# Side-chain changes in a minibinder against a histidine phosphatase family protein

A tryptophan on one helix of the target, a histidine phosphatase family protein from Campylobacterota, lies beneath a cluster of nonpolar side chains from an 89-residue minibinder. All structures and effects on binding described here come from predicted complexes and computed assessments of their interfaces, not from measurement.

Target sequence: MRHAKSSWKDTSLSDLDRPLNGRGRRAAVAMAKRLRIAGYIPDLVIVSSALRTQQTAQALQKVYHGQLRLITEPILYEATPADYETVIRRVDEAVDHLMMIGHNPTMEWLASVLSGRDVTLPTAAYIRFKIANQWQHFSITPCVEMDYDFPKSR

Starting binder sequence: MEFKDLGLNPFSHLSIYLGHFLSEKYGDGSYEKFRKEMIRLYREGKFEEAKKYRDEYLERQVNKYISDLDDERKEKLLEEMYKFAEKID

Backbone model:
Amino acid sequence: MRHAKSSWKDTSLSDLDRPLNGRGRRAAVAMAKRLRIAGYIPDLVIVSSALRTQQTAQALQKVYHGQLRLITEPILYEATPADYETVIRRVDEAVDHLMMIGHNPTMEWLASVLSGRDVTLPTAAYIRFKIANQWQHFSITPCVEMDYDFPKSR
Amino acid sequence: MEFKDLGLNPFSHLSIYLGHFLSEKYGDGSYEKFRKEMIRLYREGKFEEAKKYRDEYLERQVNKYISDLDDERKEKLLEEMYKFAEKID
Repeated sequence: MRHAKSSWKDTSLSDLDRPLNGRGRRAAVAMAKRLRIAGYIPDLVIVSSALRTQQTAQALQKVYHGQLRLITEPILYEATPADYETVIRRVDEAVDHLMMIGHNPTMEWLASVLSGRDVTLPTAAYIRFKIANQWQHFSITPCVEMDYDFPKSR
Repeated sequence: MEFKDLGLNPFSHLSIYLGHFLSEKYGDGSYEKFRKEMIRLYREGKFEEAKKYRDEYLERQVNKYISDLDDERKEKLLEEMYKFAEKID
């Protein structure tokens, strides 16, 4: 999942500390509701250290009534797809449903490789894949795209 | 003055947004080629090559459009880049 729309109003903030804007907060809640209605319950959510990704994860947590296991992974803030592969390979094999909340362009590049198509990933968009292998054997190669949605899809 | 002196990390998503912005502003078509090549290299498992190609692309865009500007023009261009980033981030 890519973080929701952030604010650029306070130019004194570092990029790491830029929060969601009002539209972004509403979109994060709306997309979390769509995921929950679709029956997706992540066993683990790995989130970048940026405030906008943390606030996106908090919107999910609110919709899921505090039931989500959230882990902050600072590597995701400026990750390459290779860094995503490394993080995913360390996931406990007991996890069935993994969610990652990060940034473009890397999330969009990763999604494009995994889906085998040119994916556009707007803010608060998610794309879900079925991984055939154990987490430790995860590689950035085409896999089955299960669904894809974003705030303005409707 | 380099964009890193304005708080930009050359390996950050903001630096890549800069490369995208410069390509759009000057109409050189380079970002679309860069994006396709990055996806190809990642698909082939060539992660170190992709990192090197990314850094070289960003350096070329900075050298071509920014390095010879005075500080006032660099600041104005950076302001335009942040407005562009606001549309896509």

This tryptophan, target W109, is covered by F34, M38, I39 and Y42 of binder helix 3. Binder helix 2 places H13 among target D15, R52 and Y77, helix 4 rests F47 near target E85, and helix 5 and the C-terminus reach target R2, K5 and W8. Each trial changes the working design, the best binder so far, and is compared with it.

## The helix 3 and helix 4 face

Trial 1 changes R to K at position 35 and D to S at position 70. Binder R35, in helix 3, forms salt bridges with target E108 and D118 and a hydrogen bond to the V119 backbone, while loop residue D70 has no stable target contact. By the model, the variant is about as likely to bind, and the starting design stays. K35 keeps the bridge to target E108 and lies against W109, and binder E32 no longer sits near the like charge of target D118. These gains may offset the lost bonds.

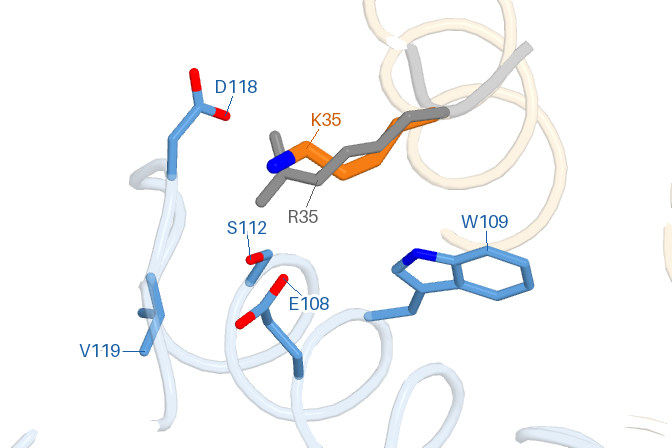
R to K at position 35, with the old side chain in gray, the new one in orange, and target E108, W109, D118 and V119 in blue. Throughout, dashed lines are the polar contacts of just the one model drawn; only those that persist from model to model count as bonds in the text.

Trial 2 changes N to G at position 9 and R to F at position 43. Binder N9, in a loop, hydrogen-bonds to target E78, and R43, in helix 3, rests on target V113. The modelled likelihood of binding is essentially unchanged, and neither change is kept. F43 touches target V113 and P142, but G9 makes no lasting contact and binder H13 loses its bonds to target D15 and R52. Added packing may balance the polar losses.

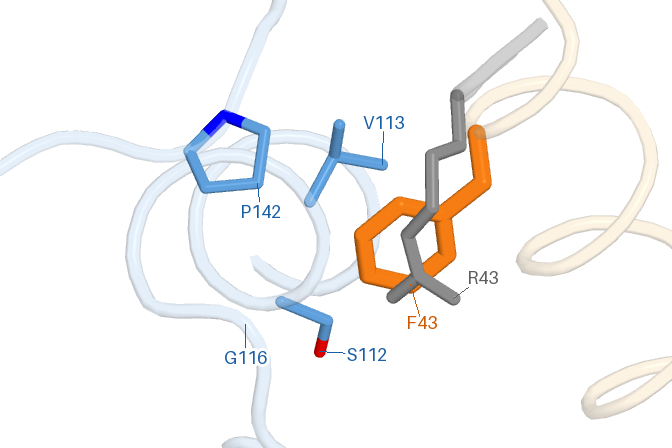
R to F at position 43, beside target S112, V113 and P142.

Trial 3 changes Y to V at position 17 and F to W at position 47. Binder Y17, in helix 2, grazes target R2, and F47 lies against target A82, E85 and I140. The model rates this variant less likely to bind. It finds no reliable placement for the binder, so contacts cannot explain the result or assign it to either change.

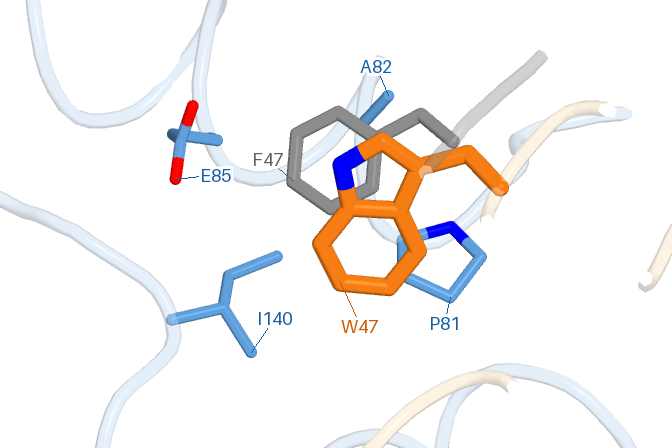
F to W at position 47, beside target P81, A82, E85 and I140.

Trial 4 alters the same residues, with the same initial contacts: Y to F at position 17 and F to L at position 47. Binding is again predicted to be less likely. F17 has no steady partner, and L47 only brushes target A82. Leucine may be too small to reach target E85 and I140, although the missing hydroxyl at position 17 could also matter.

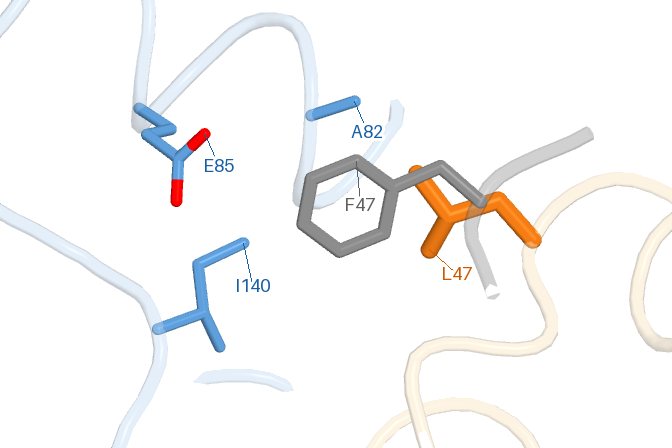
F to L at position 47, beside target A82, E85 and I140.

Trial 5 changes only F to Y at position 47, the ring lying on target A82, E85 and I140. The variant is more likely to bind, by the model, and becomes the working design. Y47 retains that packing and adds a hydrogen bond to target E85. Tyrosine probably suits this mixed patch because its ring covers the nonpolar surface while its hydroxyl engages the carboxylate.

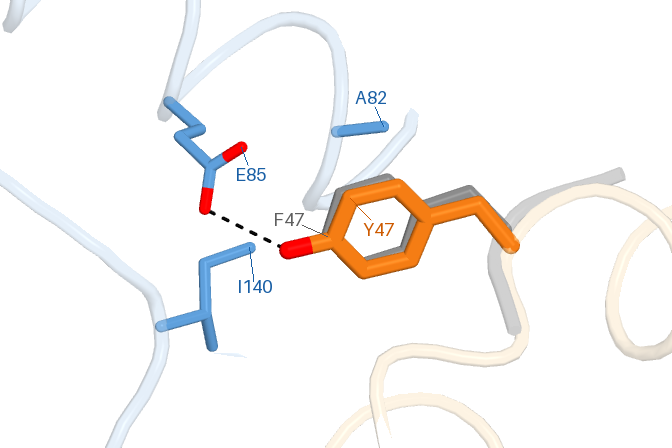
F to Y at position 47, beside target A82, E85 and I140.

Trial 6 changes R to H at position 35 and E to G at position 86. Binder R35 pairs with target E108 and D118 and bonds to the V119 backbone. Binder E86, in helix 5, touches target W8 and bonds through its backbone to target K5. The model finds binding more likely, and both changes are carried forward. H35 lies against target E108 and W109 and hydrogen-bonds to W109, G86 keeps the backbone bond, and binder E32 is no longer close to target D118. A compact polar ring may fit here better than a long cation, but neither change is tested alone.

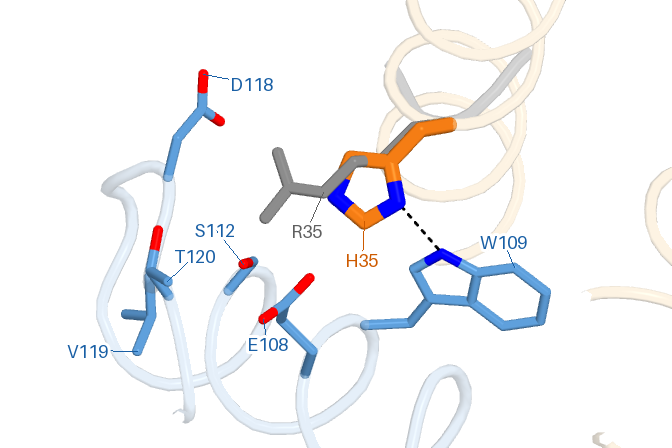
R to H at position 35, beside target E108, W109, D118 and V119.

Trial 7 changes Y to N at position 17 and Y to E at position 42. Binder Y17 now hydrogen-bonds to target R2, and Y42 sits against target P81 and W109. This variant is far less likely to bind, by the model. No dependable complex emerges, leaving no contacts to inspect. A carboxylate between proline and tryptophan rings would plausibly be costly, though the loss of Y17 may contribute.

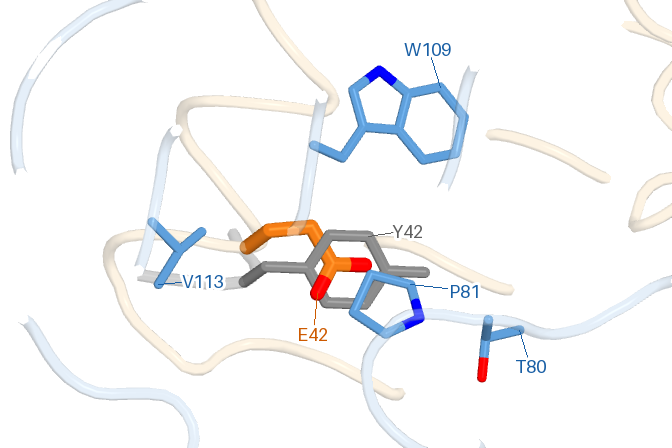
Y to E at position 42, beside target T80, P81, W109 and V113.

Trial 8 changes N to Q at position 9 and R to A at position 43. Binder N9 bonds to target E78, while R43 touches target V113 and bonds to the S112 backbone. Predicted binding becomes more likely, and the working design takes both changes. A43 still touches target V113, and Q9 has no stable partner, while binder H13 now contacts and hydrogen-bonds to target E78. The benefit may come from this handover of E78 or from trimming a flexible charged side chain beside valine.

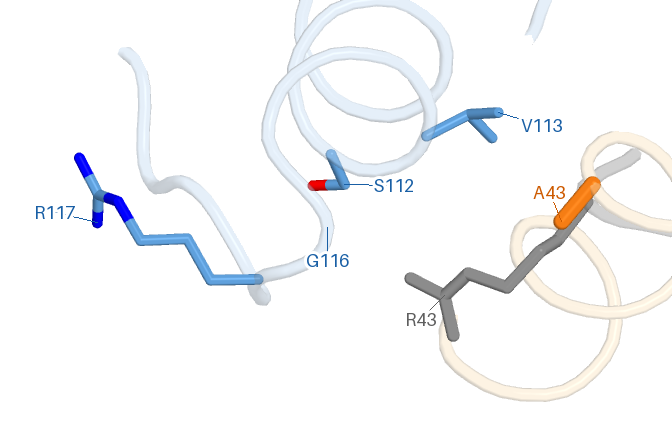
R to A at position 43, beside target S112, V113, G116 and R117.

## The interface histidines

Trial 9 changes H to N at position 13 and Y to K at position 82. Binder H13 hydrogen-bonds to target D15, R52 and E78 and rests against Y77, while Y82, in helix 5, lies on target W8. By the model, the pair makes binding less likely. N13 bonds only to the backbone of target Y77, whereas K82 still touches target W8. Loss of the histidine network seems the likelier cause, although the changes are not separated.

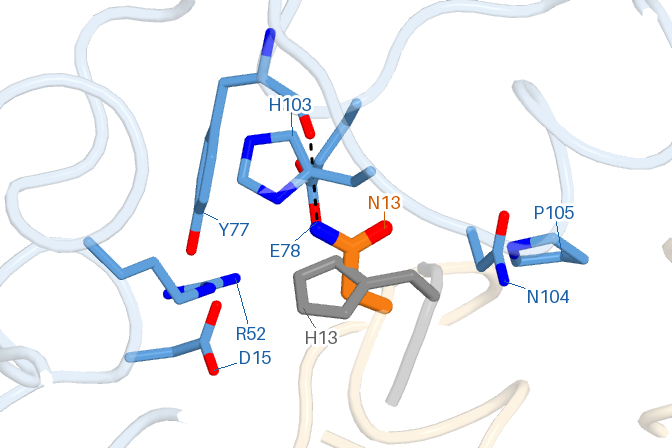
H to N at position 13, beside target D15, R52, Y77 and E78.

Trial 10 changes H to F at position 35. In the working design, H35 lies against target E108 and W109 and hydrogen-bonds to W109 and D118. The modelled likelihood of binding falls sharply. F35 preserves the packing but forms neither bond, and binder Y17 loses its bond to target R2. A ring alone appears insufficient beside these acidic target residues.

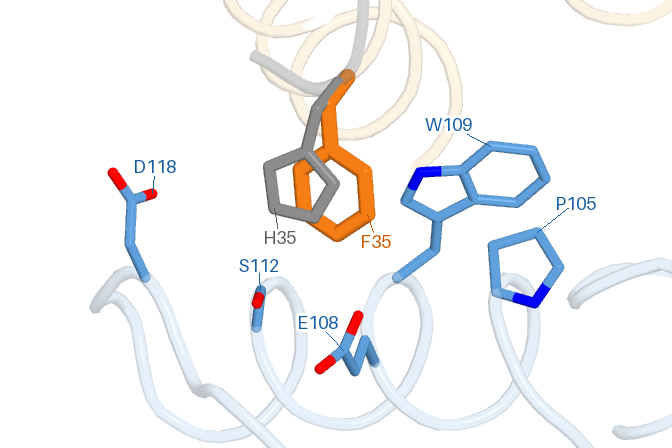
H to F at position 35, beside target E108, W109 and D118.

Trial 11 replaces the same histidine, H to Y at position 35. The variant is less likely to bind, by the model, though the drop is smaller than with phenylalanine. Y35 contacts target E108 and W109 and hydrogen-bonds to E108. Its hydroxyl may partly compensate for the histidine's lost bonds, consistent with a preference for polar groups here.

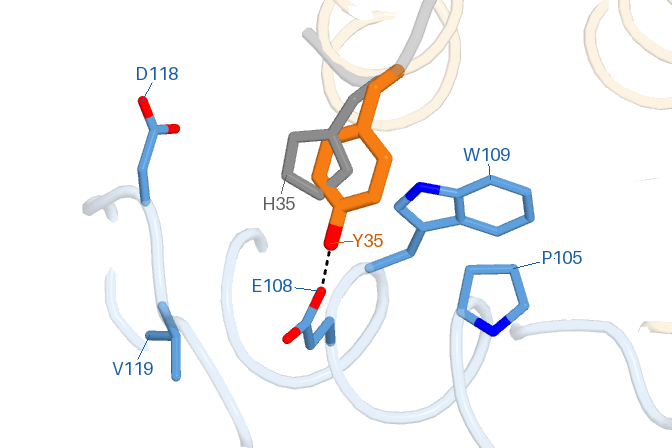
H to Y at position 35, beside target E108, W109 and D118.

## Around the target's N-terminal segment and W109

Trial 12 changes L to Q at position 14 and R to A at position 54. Binder L14, in helix 2, lies against target W8 and D15, and R54, in helix 4, just reaches target T80. The model judges binding less likely. Q14 hydrogen-bonds to target D15 but leaves W8, and A54 makes no persistent contact. The new bond probably does not repay the lost nonpolar contact, though position 54 may play a part.

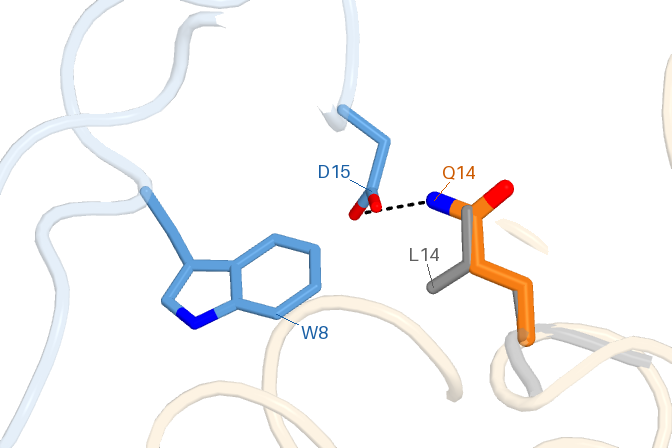
L to Q at position 14, beside target W8 and D15.

Trial 13 changes I to D at position 88, a helix 5 residue whose backbone bonds to target R2. The result is a design predicted to be less likely to bind. D88 keeps that bond and adds a salt bridge to target R2, so the local contacts do not explain the outcome. Binder H35 loses its packing against target E108 and W109, which may outweigh the new charge pair.

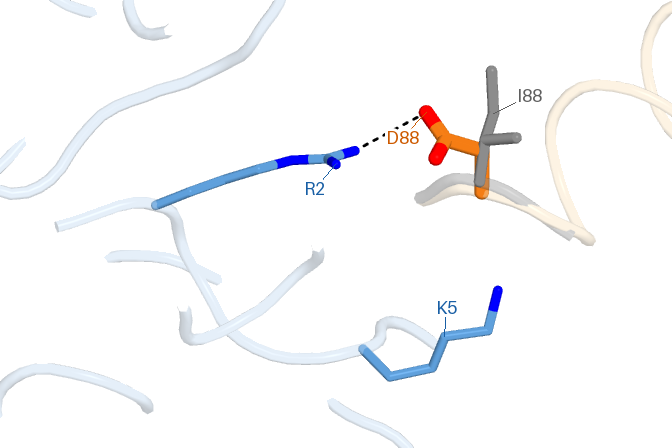
I to D at position 88, beside target R2 and K5.

Trial 14 changes Y to S at position 17, where the tyrosine hydrogen-bonds to target R2. Binding is less likely, by the model. S17 has no steady contact, and binder I88 also loses its backbone bond to target R2. Serine's hydroxyl probably cannot span the distance. This isolated change suggests that losing Y17 may also contribute in trials 3, 4 and 7.

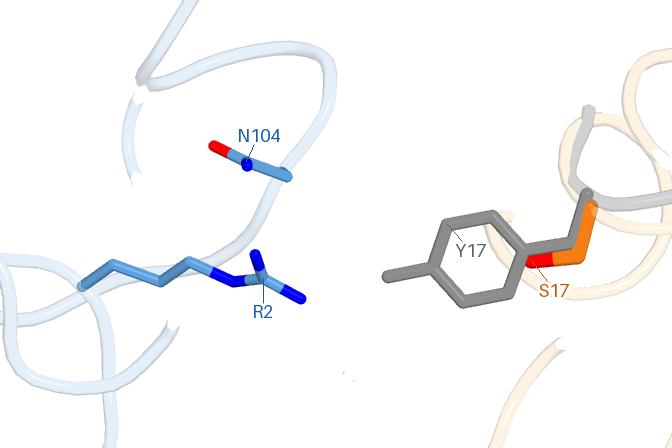
Y to S at position 17, beside target R2 and N104.

Trial 15 changes I to L at position 39 and Y to F at position 82. Binder I39 touches target W109 and S112, and Y82 touches target W8. The model makes this variant less likely to bind. Both new residues keep the same partners, so their own contacts offer no explanation. Binder H35 loses its packing on target E108 and W109, perhaps because leucine alters the fit one helical turn away.

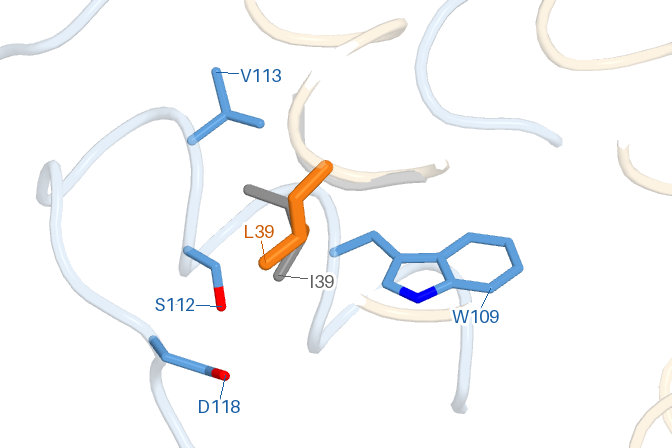
I to L at position 39, beside target W109, S112 and V113.

Trial 16 changes H to Y at position 13 and Y to F at position 47. Binder H13 bonds to target D15, R52 and E78 and rests on Y77, while Y47 covers target A82, E85 and I140 and bonds to E85. Together they lower the predicted likelihood of binding. Y13 keeps the bonds to target D15 and R52 but loses the side-chain bond to E78 and the packing on Y77 and E78. F47 loses the bond to target E85. Undoing trial 5 could account for the decline, so the effect of Y13 remains uncertain.

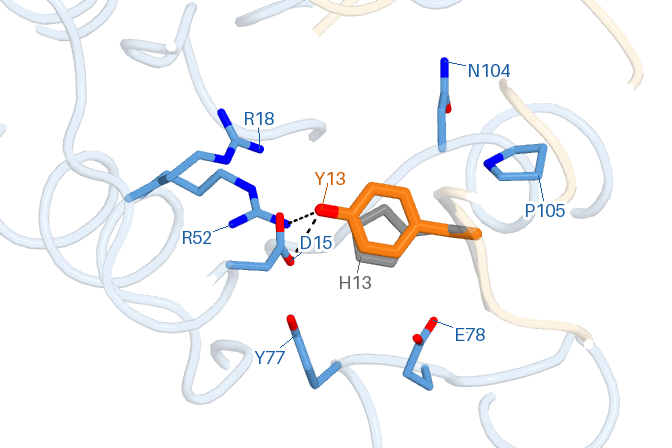
H to Y at position 13, beside target D15, R52, Y77 and E78.

Trial 17 changes R to Y at position 54 and D to Y at position 89. Binder R54 grazes target T80. The binder's terminal D89 forms salt bridges with target R2, R18 and R52 and hydrogen bonds with S6 and W8. By the model, the variant is less likely to bind. Y54 reaches target W109, but Y89 makes only glancing contacts, and binder H13 loses its side-chain bonds to target D15, R52 and E78. Removing an acidic side chain from the arginine cluster is the probable cause, though it is not isolated.

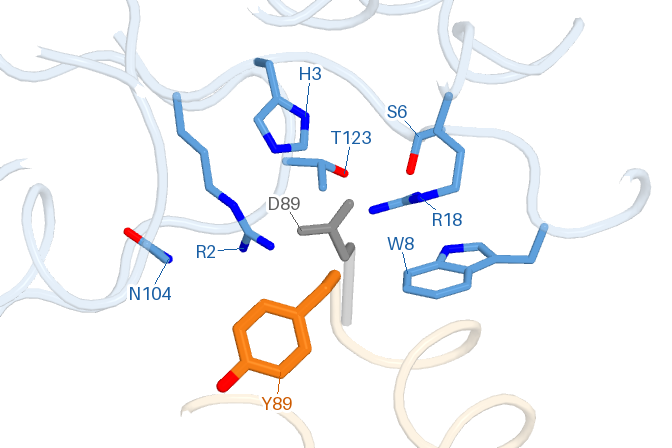
D to Y at position 89, beside target R2, S6, W8 and R18.

## The whole interface

The best design is that of trial 8, which the model finds far more likely to bind than the start, with a confidently predicted interface. It carries N to Q at position 9, R to H at position 35, R to A at position 43, F to Y at position 47 and E to G at position 86.

Final binder sequence: MEFKDLGLQPFSHLSIYLGHFLSEKYGDGSYEKFHKEMIRLYAEGKYEEAKKYRDEYLERQVNKYISDLDDERKEKLLEEMYKFAGKID

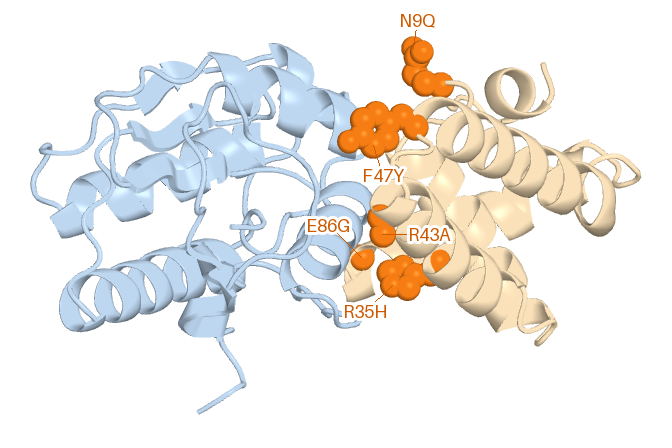
The final complex, with the target in pale blue, the binder in pale orange and side chains that differ from the start as orange spheres.

The predictions favor nonpolar cover for both target tryptophans, with binder F34, M38, I39 and Y42 on W109 and binder L14, Y82 and A85 on W8. Nearby, they favor rings that also hydrogen-bond. Single changes support histidine at position 35 beside target W109 and D118, tyrosine at 47 for target E85, and tyrosine at 17 for target R2. Paired changes suggest keeping histidine at 13 among target D15, R52 and E78, and aspartate at 89 in the target's arginine cluster, while small residues suffice at 43 and 86.

The predictions disfavor larger aromatic rings at binder position 35, shorter side chains at 17 and aspartate at 88. With less certainty, they also disfavor an acid at 42, a polar residue at 14 and loss of the acid at 89. An added hydrogen bond or salt bridge is not enough to improve predicted binding when packing on either target tryptophan is lost with it.